# Shaping a minibinder against a Lachnospiraceae DUF3795 protein

This site on a DUF3795 domain-containing protein from Lachnospiraceae poses a mixed chemical problem: helices bearing nonpolar and aromatic side chains lie beside loops rich in lysine and arginine. A binder has to cover the nonpolar surface while accommodating charged groups that are costly to strip of water. All structures and binding effects described here are computed, not measured.

Target sequence: MKKAHQIGMKAYNAEQEEKARILDILLAGYNDGRKKTLFCVAVYLLDLQDLQAVLRQIEDRADLETLTLKEKSAFAAWLLKAAAAKNNIELKLRKKK

Starting minibinder, 81 residues: SDDEDEGELPPATRKQMDRVEDGLAELLKIAGKARSMSTFNTIHEIFIGAHELEQDDDATAESWKDLHDRAAKFIAIVNAQ

This is the structural model for those sequences.
């Protein structure tokens, strides 16, 4: 939003299109059925550079193909939360007690 | 272990949250094609609302329904253009 003023609407639109592709990747390969809101919000709030770094970290994990969907989902969520926290954005699933 | 919310939400709340989630994905696509700052501003407000509700332990099915209704109304307006 503020960024659209800074870089122009065409550049911002292109960035949002790439974010939408990243969301599709996360939902297709890394959603255990409980992460859609987290992934949507994280993709919106994080800069494209940070999102791309998260995908690289996931893909660079040597044992990735041995993980269950639940484990992949937890790893992706953890990386998104860490990237957000570095930028002073708090991402979390609903609180448990 | 993971802090996932599997099986934790009341069914009515889960239902409304699922509907919001579909709307959020559509709104991100709309942001990639938006031609006005008004559209960006509305999408921003809805995503911030979802972020706040996700972190609100007291969020109810009605809270999520209100957000969904706002998102759905805006998506319908955009699609009618």
């Amino acid at each position: 939003m503020k960024k659209a003023h800074q870089i122009g609407m065409k550049a911002y639109n292109a960035e949002q299109e790439e974010k939408a592709r990243i969301l599709d990747i996360l939902l297709a390969g890394y959603n255990d059925g409980r992460k859609k809101t987290l992934f949507c919000v994280a993709v919106y709030l994080l800069d494209l550079q940070d999102l791309q770094a998260v995908l690289r970290q996931i893909e660079d994990r040597a044992d990735l193909e041995t993980l269950t969907l639940k484990e992949k989902s937890a790893f992706a969520a953890w990386l998104l939360k860490a990237a957000a926290a570095k930028n002073n954005i708090e991402l979390k699933l609903r609180k448990k007690k | 272990s993971d802090d996932e919310d599997e099986g934790e939400l009341p069914p009515a709340t889960r239902k409304q949250m699922d509907r919001v989630e579909d709307g959020l994905a559509e709104l991100l696509k709309i942001a990639g094609k938006a031609r006005s700052m008004s559209t960006f501003n509305t999408i921003h407000e809805i995503f911030i609302g979802a972020h706040e509700l996700e972190q609100d332990d007291d969020a109810t099915a009605e809270s999520w329904k209100d957000l969904h209704d706002r998102a759905a109304k805006f998506i319908a307006i955009v699609n009618a253009q």

Each design is made from, and compared with, the best so far, called the incumbent. Target residues are always marked as such; all others belong to the binder.

1. L28N, G32S and H51S alter two helices. L28 lies against target K19, A20 and L23, the G32 backbone hydrogen-bonds to target N13, and H51 covers target V41 and L45. The design ranks far lower, and no reliable complex emerges. Lost nonpolar contact is a plausible cause, though no single substitution can be blamed.

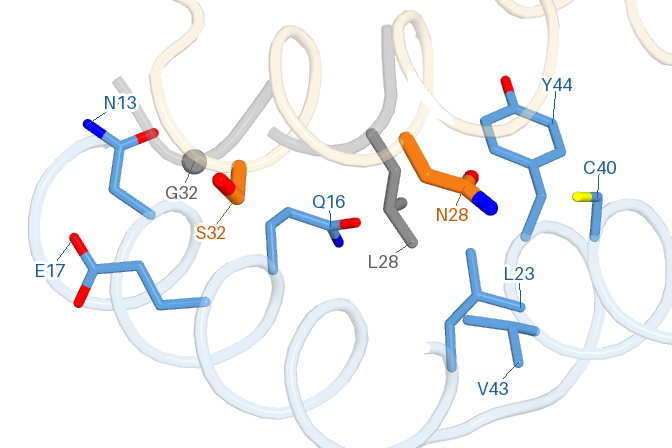
L28N and G32S near target N13, Q16 and L23, with old side chains gray, new ones orange and target residues blue. Throughout, dashed lines are the polar contacts of just the one model drawn; a bond that most other predictions lack is treated as absent in the text.

2. H44R replaces a helix 2 histidine that touches target M1 and hydrogen-bonds to target Y44. Predicted binding is severely impaired. The binder's placement becomes uncertain, suggesting that a long, charged side chain fits poorly here.

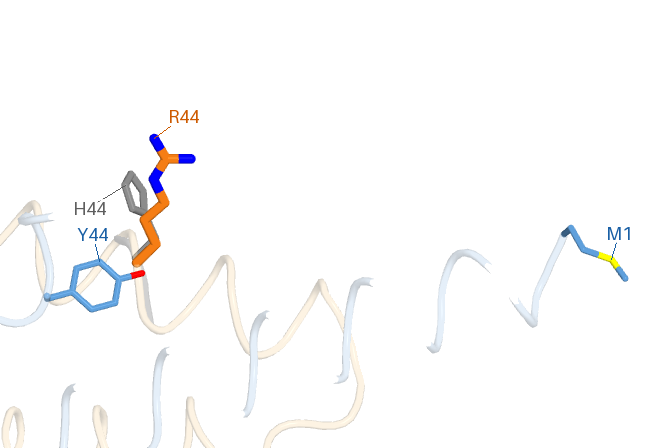
H44R beside target M1 and Y44.

3. D3E lengthens an acid in the N-terminal loop that grazes target R94 and K96. The rank hardly moves, and the incumbent stays. E3 forms a salt bridge with target K95 while E4 loses one with target K35, perhaps an even trade.

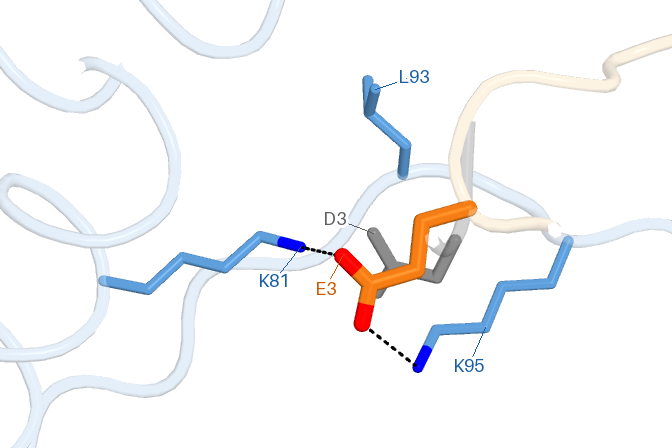
D3E with target K81, L93 and K95.

4. H51W enlarges the helix 2 ring resting on target V41 and L45. It is predicted to impair binding. Tryptophan exchanges target L45 for target L91, and E21 loses a hydrogen bond to the backbone of target T37, so the bulk may disturb neighboring contacts.

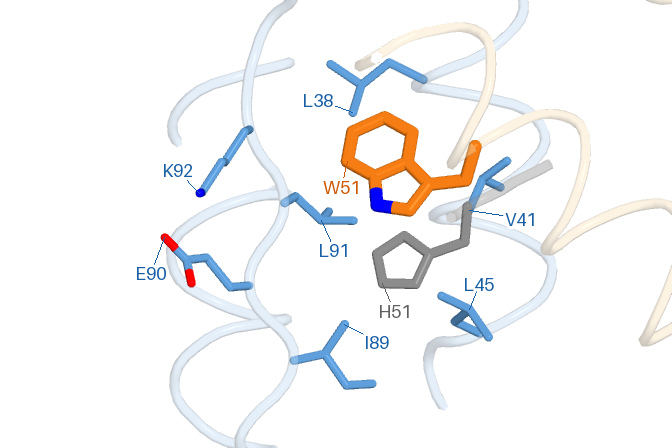
H51W among target V41, L45 and L91.

5. H44F puts a nonpolar ring where histidine meets target M1 and Y44. This design ranks far lower, with no dependable binding geometry. Since arginine also fares badly, the position probably needs histidine's combination of compact shape and hydrogen bonding.

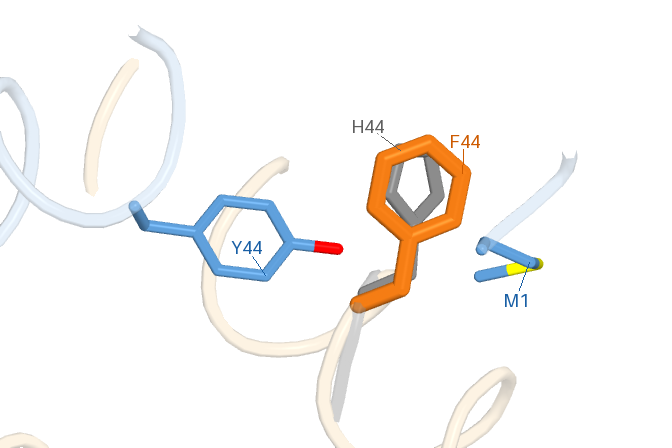
H44F laid onto the earlier design's pose, beside target M1 and Y44.

6. D57E extends a loop acid that brushes target K95 and K97. Predicted binding is essentially unchanged, and the substitution is not kept. E57 only skims target K96, apparently too peripheral to matter here.

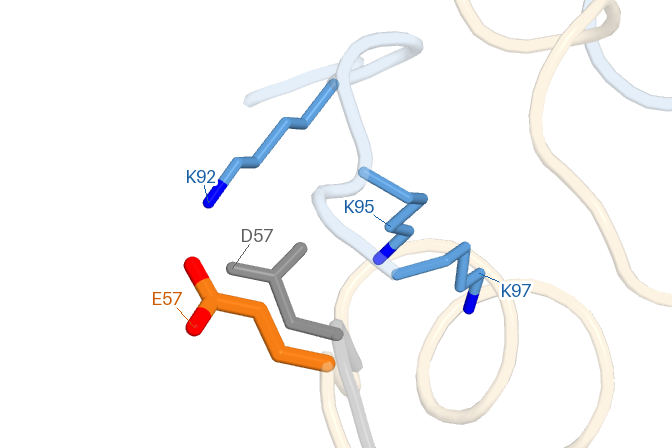
D57E near target K92, K95 and K97.

7. M37E and H51Q, both in helix 2, accompany D57E. M37 touches target A4, and H51 touches target V41 and L45. The design ranks level with the incumbent, which stays. E37 hydrogen-bonds to target H5, while Q51 keeps histidine's contacts and bonds to the backbone of target E90. Glutamine seems tolerable, at least in this company.

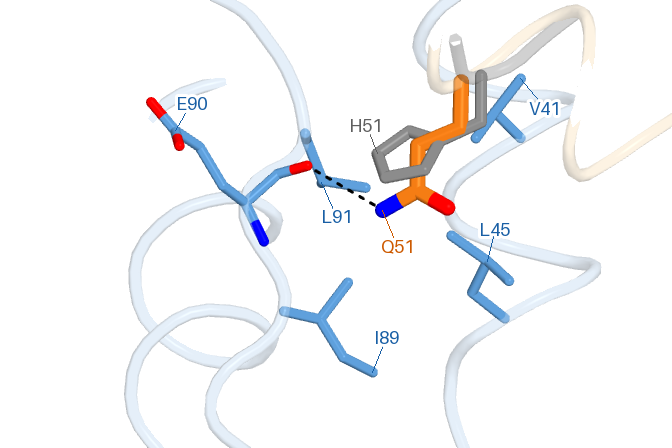
H51Q with target V41, L45 and E90.

8. E4D and D5E in the N-terminal loop join W64A in helix 3. E4 pairs with target K35, the D5 backbone bonds to target R34, and W64 scarcely reaches target T37. The rank is about the same, and none is retained. D4 now pairs with target K81 and E5 meets target K96, suggesting a loop that readily changes partners.

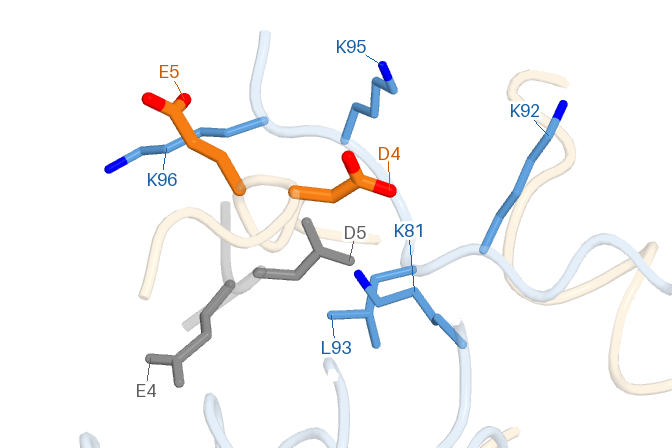
E4D and D5E near target K81 and K96, with the old binder laid onto the new pose.

9. E4F removes an acid that pairs with target K35 and touches target L93, but also sits near the like charge of target D32. The design ranks higher and becomes the incumbent. F4 rests on target L93, and D5 gains a salt bridge with target R34. Nonpolar contact and relief of repulsion may both contribute.

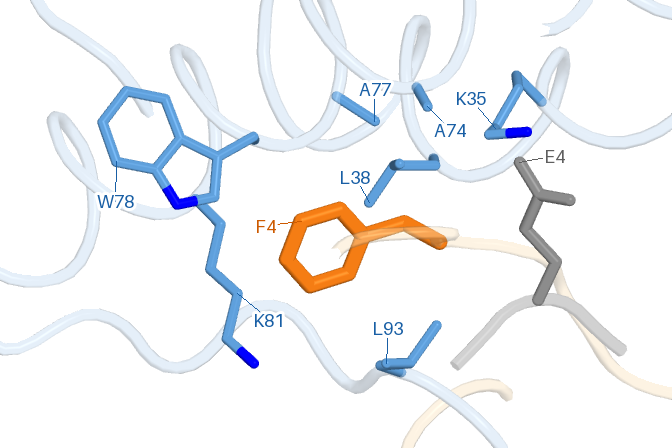
E4F near target K35 and L93, with the old binder laid onto the new pose.

10. E21K reverses a helix 1 charge that lies against target K36 and hydrogen-bonds to target T37. The rank falls sharply, and the complex cannot be modelled with confidence. A long cation beside target K36 is probably repelled.

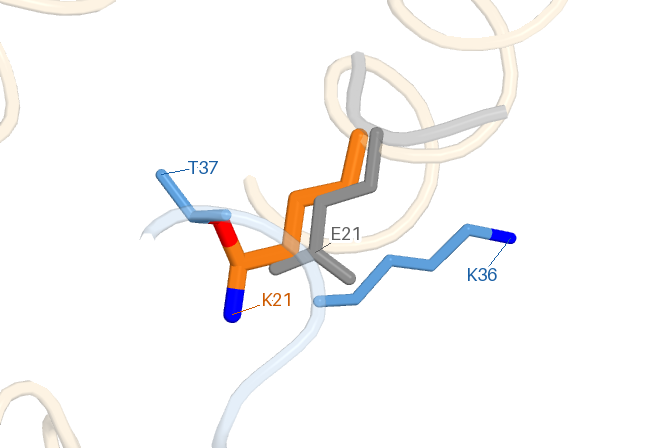
E21K beside target K36 and T37.

11. I48E places an acid in helix 2, where isoleucine lightly touches target L45. It is predicted to impair binding greatly. Local contact remains marginal and does not explain the drop, although D5 loses its salt bridge with target R34.

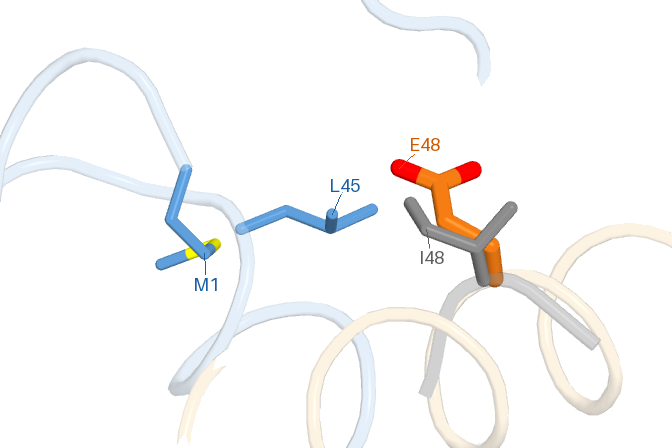
I48E with target M1 and L45.

12. D22E adds a methylene to the helix 1 acid paired with target K36. The design ranks lower. The salt bridge persists, so the contacts offer no explanation; a longer side chain may cost more to hold in place.

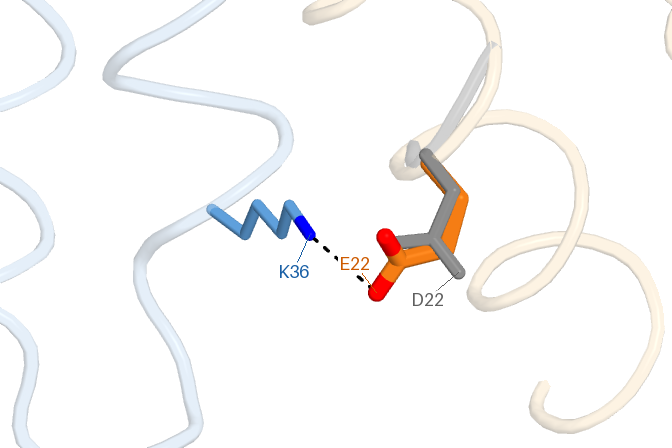
D22E beside target K36.

13. G7L, K29N and F47L come together. G7 grazes target R34, K29 grazes target A20 and D24, and F47 in helix 2 covers target C40 and Y44. The combination ranks far lower. The binder shifts, L47 loses target C40, and D22 parts from target K36. Removing the ring is a plausible cause, but is not tested alone.

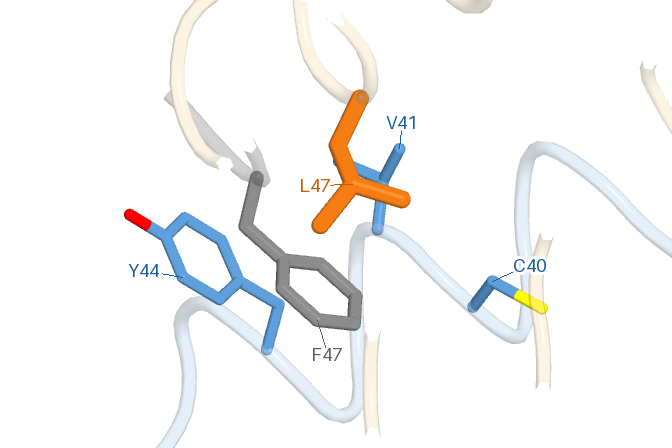
F47L with target C40, V41 and Y44.

14. L24V shortens the helix 1 side chain that meets target C40. Predicted binding is badly impaired, and no trustworthy arrangement is found. Valine probably lacks the reach, and its branching near the backbone suits a helix less well.

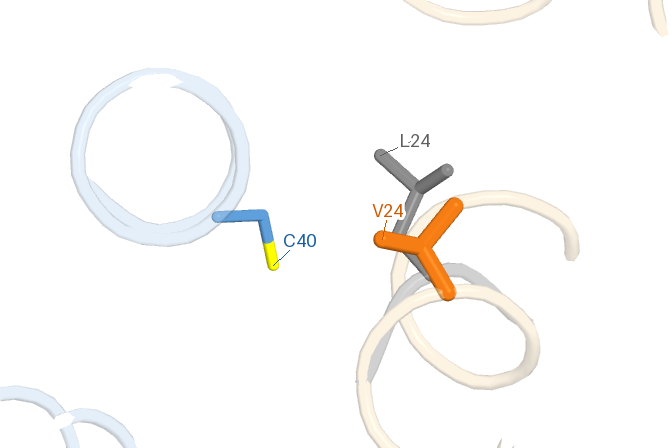
L24V beside target C40.

15. E21S puts a small hydroxyl side chain where glutamate contacts target K36 and T37. The design ranks far higher and takes over as incumbent. Serine hydrogen-bonds to both the side chain and backbone of target T37. Given the lysine result too, this spot appears to favor a short polar group over a long one of either charge.

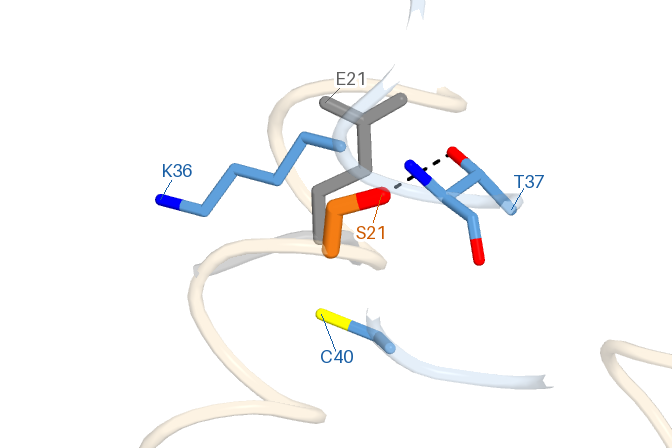
E21S with target K36, T37 and C40.

16. N41Q and E54M in helix 2 are combined with D57E. N41 brushes target M1, E54 touches target T37 and L93 and bonds to the backbone of target L38, and D57 skims target L93 and R94. The set is predicted to improve binding, and all three are carried forward. M54 nestles among target T37, L38, V41 and L93, Q41 settles against target M1, and E57 lies along target R94 to K96. Methionine plausibly suits its largely nonpolar surroundings, and D57E alone was neutral earlier, but the credit cannot be divided.

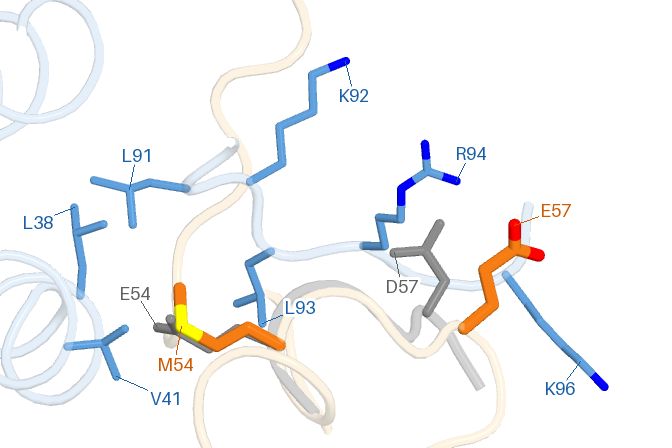
E54M and D57E with target L38, V41, L93, R94 and K96.

17. K29D reverses a helix 1 charge in faint contact with target A20. The rank holds steady, leaving the incumbent in place. Aspartate makes equally little contact, which likely explains the indifference.

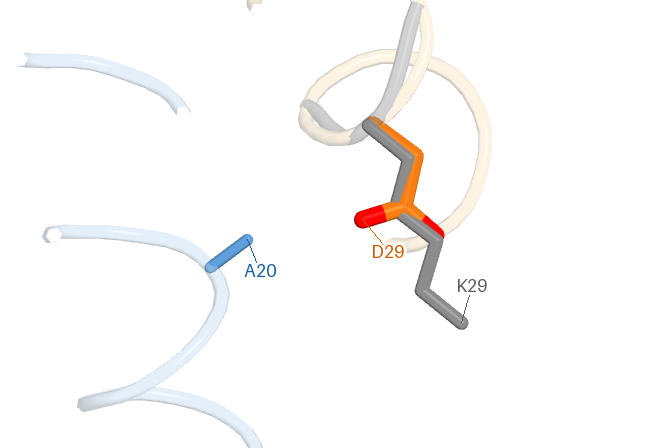
K29D near target A20.

18. F4D, E8G and D18S change the N-terminal loop and helix 1. F4 rests on target L93 and K95, E8 grazes target K95, and D18 pairs with target K36. Predicted binding is about the same, so the incumbent remains. D4 pairs with target K81, and S18 hydrogen-bonds to target K36. These contacts may compensate, and phenylalanine appears dispensable in this setting.

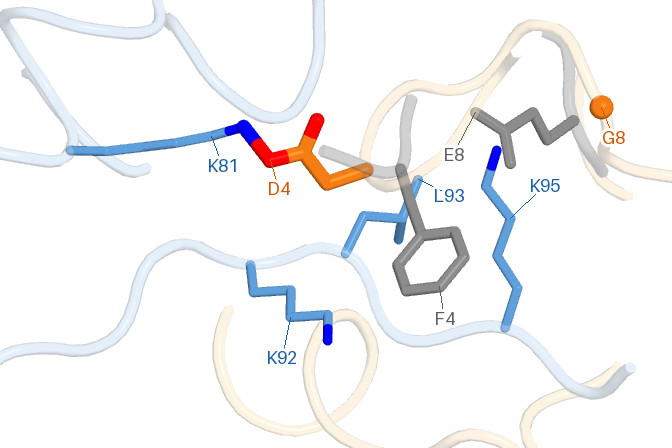
F4D and E8G with target K81, K92, L93 and K95.

19. D2Q neutralizes a loop acid paired with target K92. The design ranks alongside the incumbent and is not adopted. Q2 only brushes target L93 to K95, suggesting that the lost salt bridge contributes little.

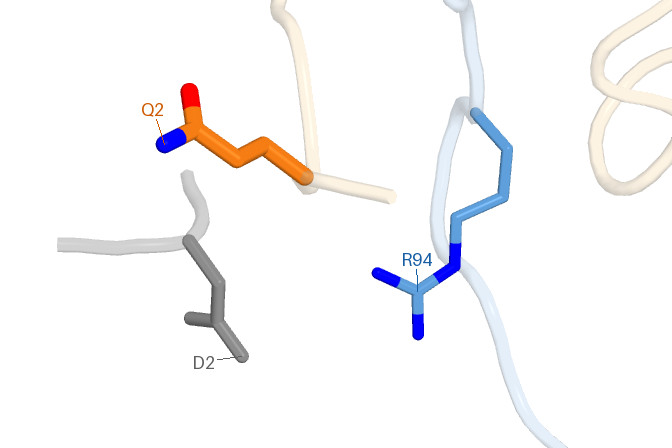
D2Q near target R94, with the old binder laid onto the new pose.

The best overall is design 16, which carries E4F, E21S, N41Q, E54M and D57E. It ranks far higher than the start, and its interface is predicted with confidence.

Final sequence: SDDFDEGELPPATRKQMDRVSDGLAELLKIAGKARSMSTFQTIHEIFIGAHELMQDEDATAESWKDLHDRAAKFIAIVNAQ

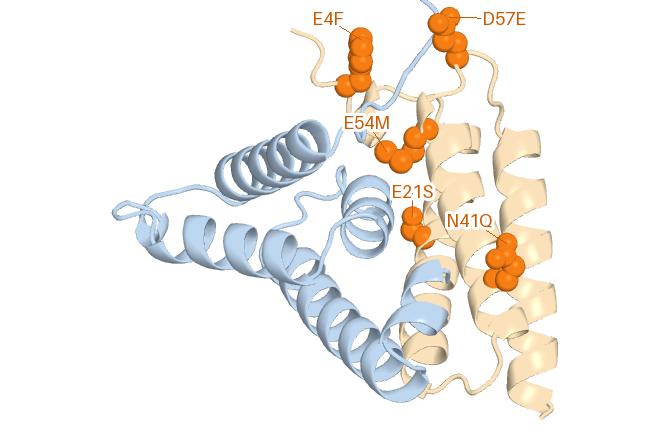
The final complex, with the target pale blue, the binder pale orange and side chains that differ from the start as orange spheres.

The predictions favor an interface carried by helices 1 and 2. In helix 1, they prefer a small hydrogen-bonding serine at 21 against target T37, aspartate over glutamate at 22 beside target K36, and leucine at 24 on target C40. In helix 2, they prefer histidine at 44 against target Y44, and histidine or perhaps glutamine at 51. The nonpolar contacts of L28, F47 and M54 also look useful, though that evidence comes from combined substitutions.

The acidic loops complement the target's basic residues, yet individual salt bridges there seem exchangeable, and phenylalanine at 4 is favored over glutamate without being essential. The changes to avoid, by these predictions, are lysine at 21, valine at 24, arginine or phenylalanine at 44, glutamate at 48 and tryptophan at 51.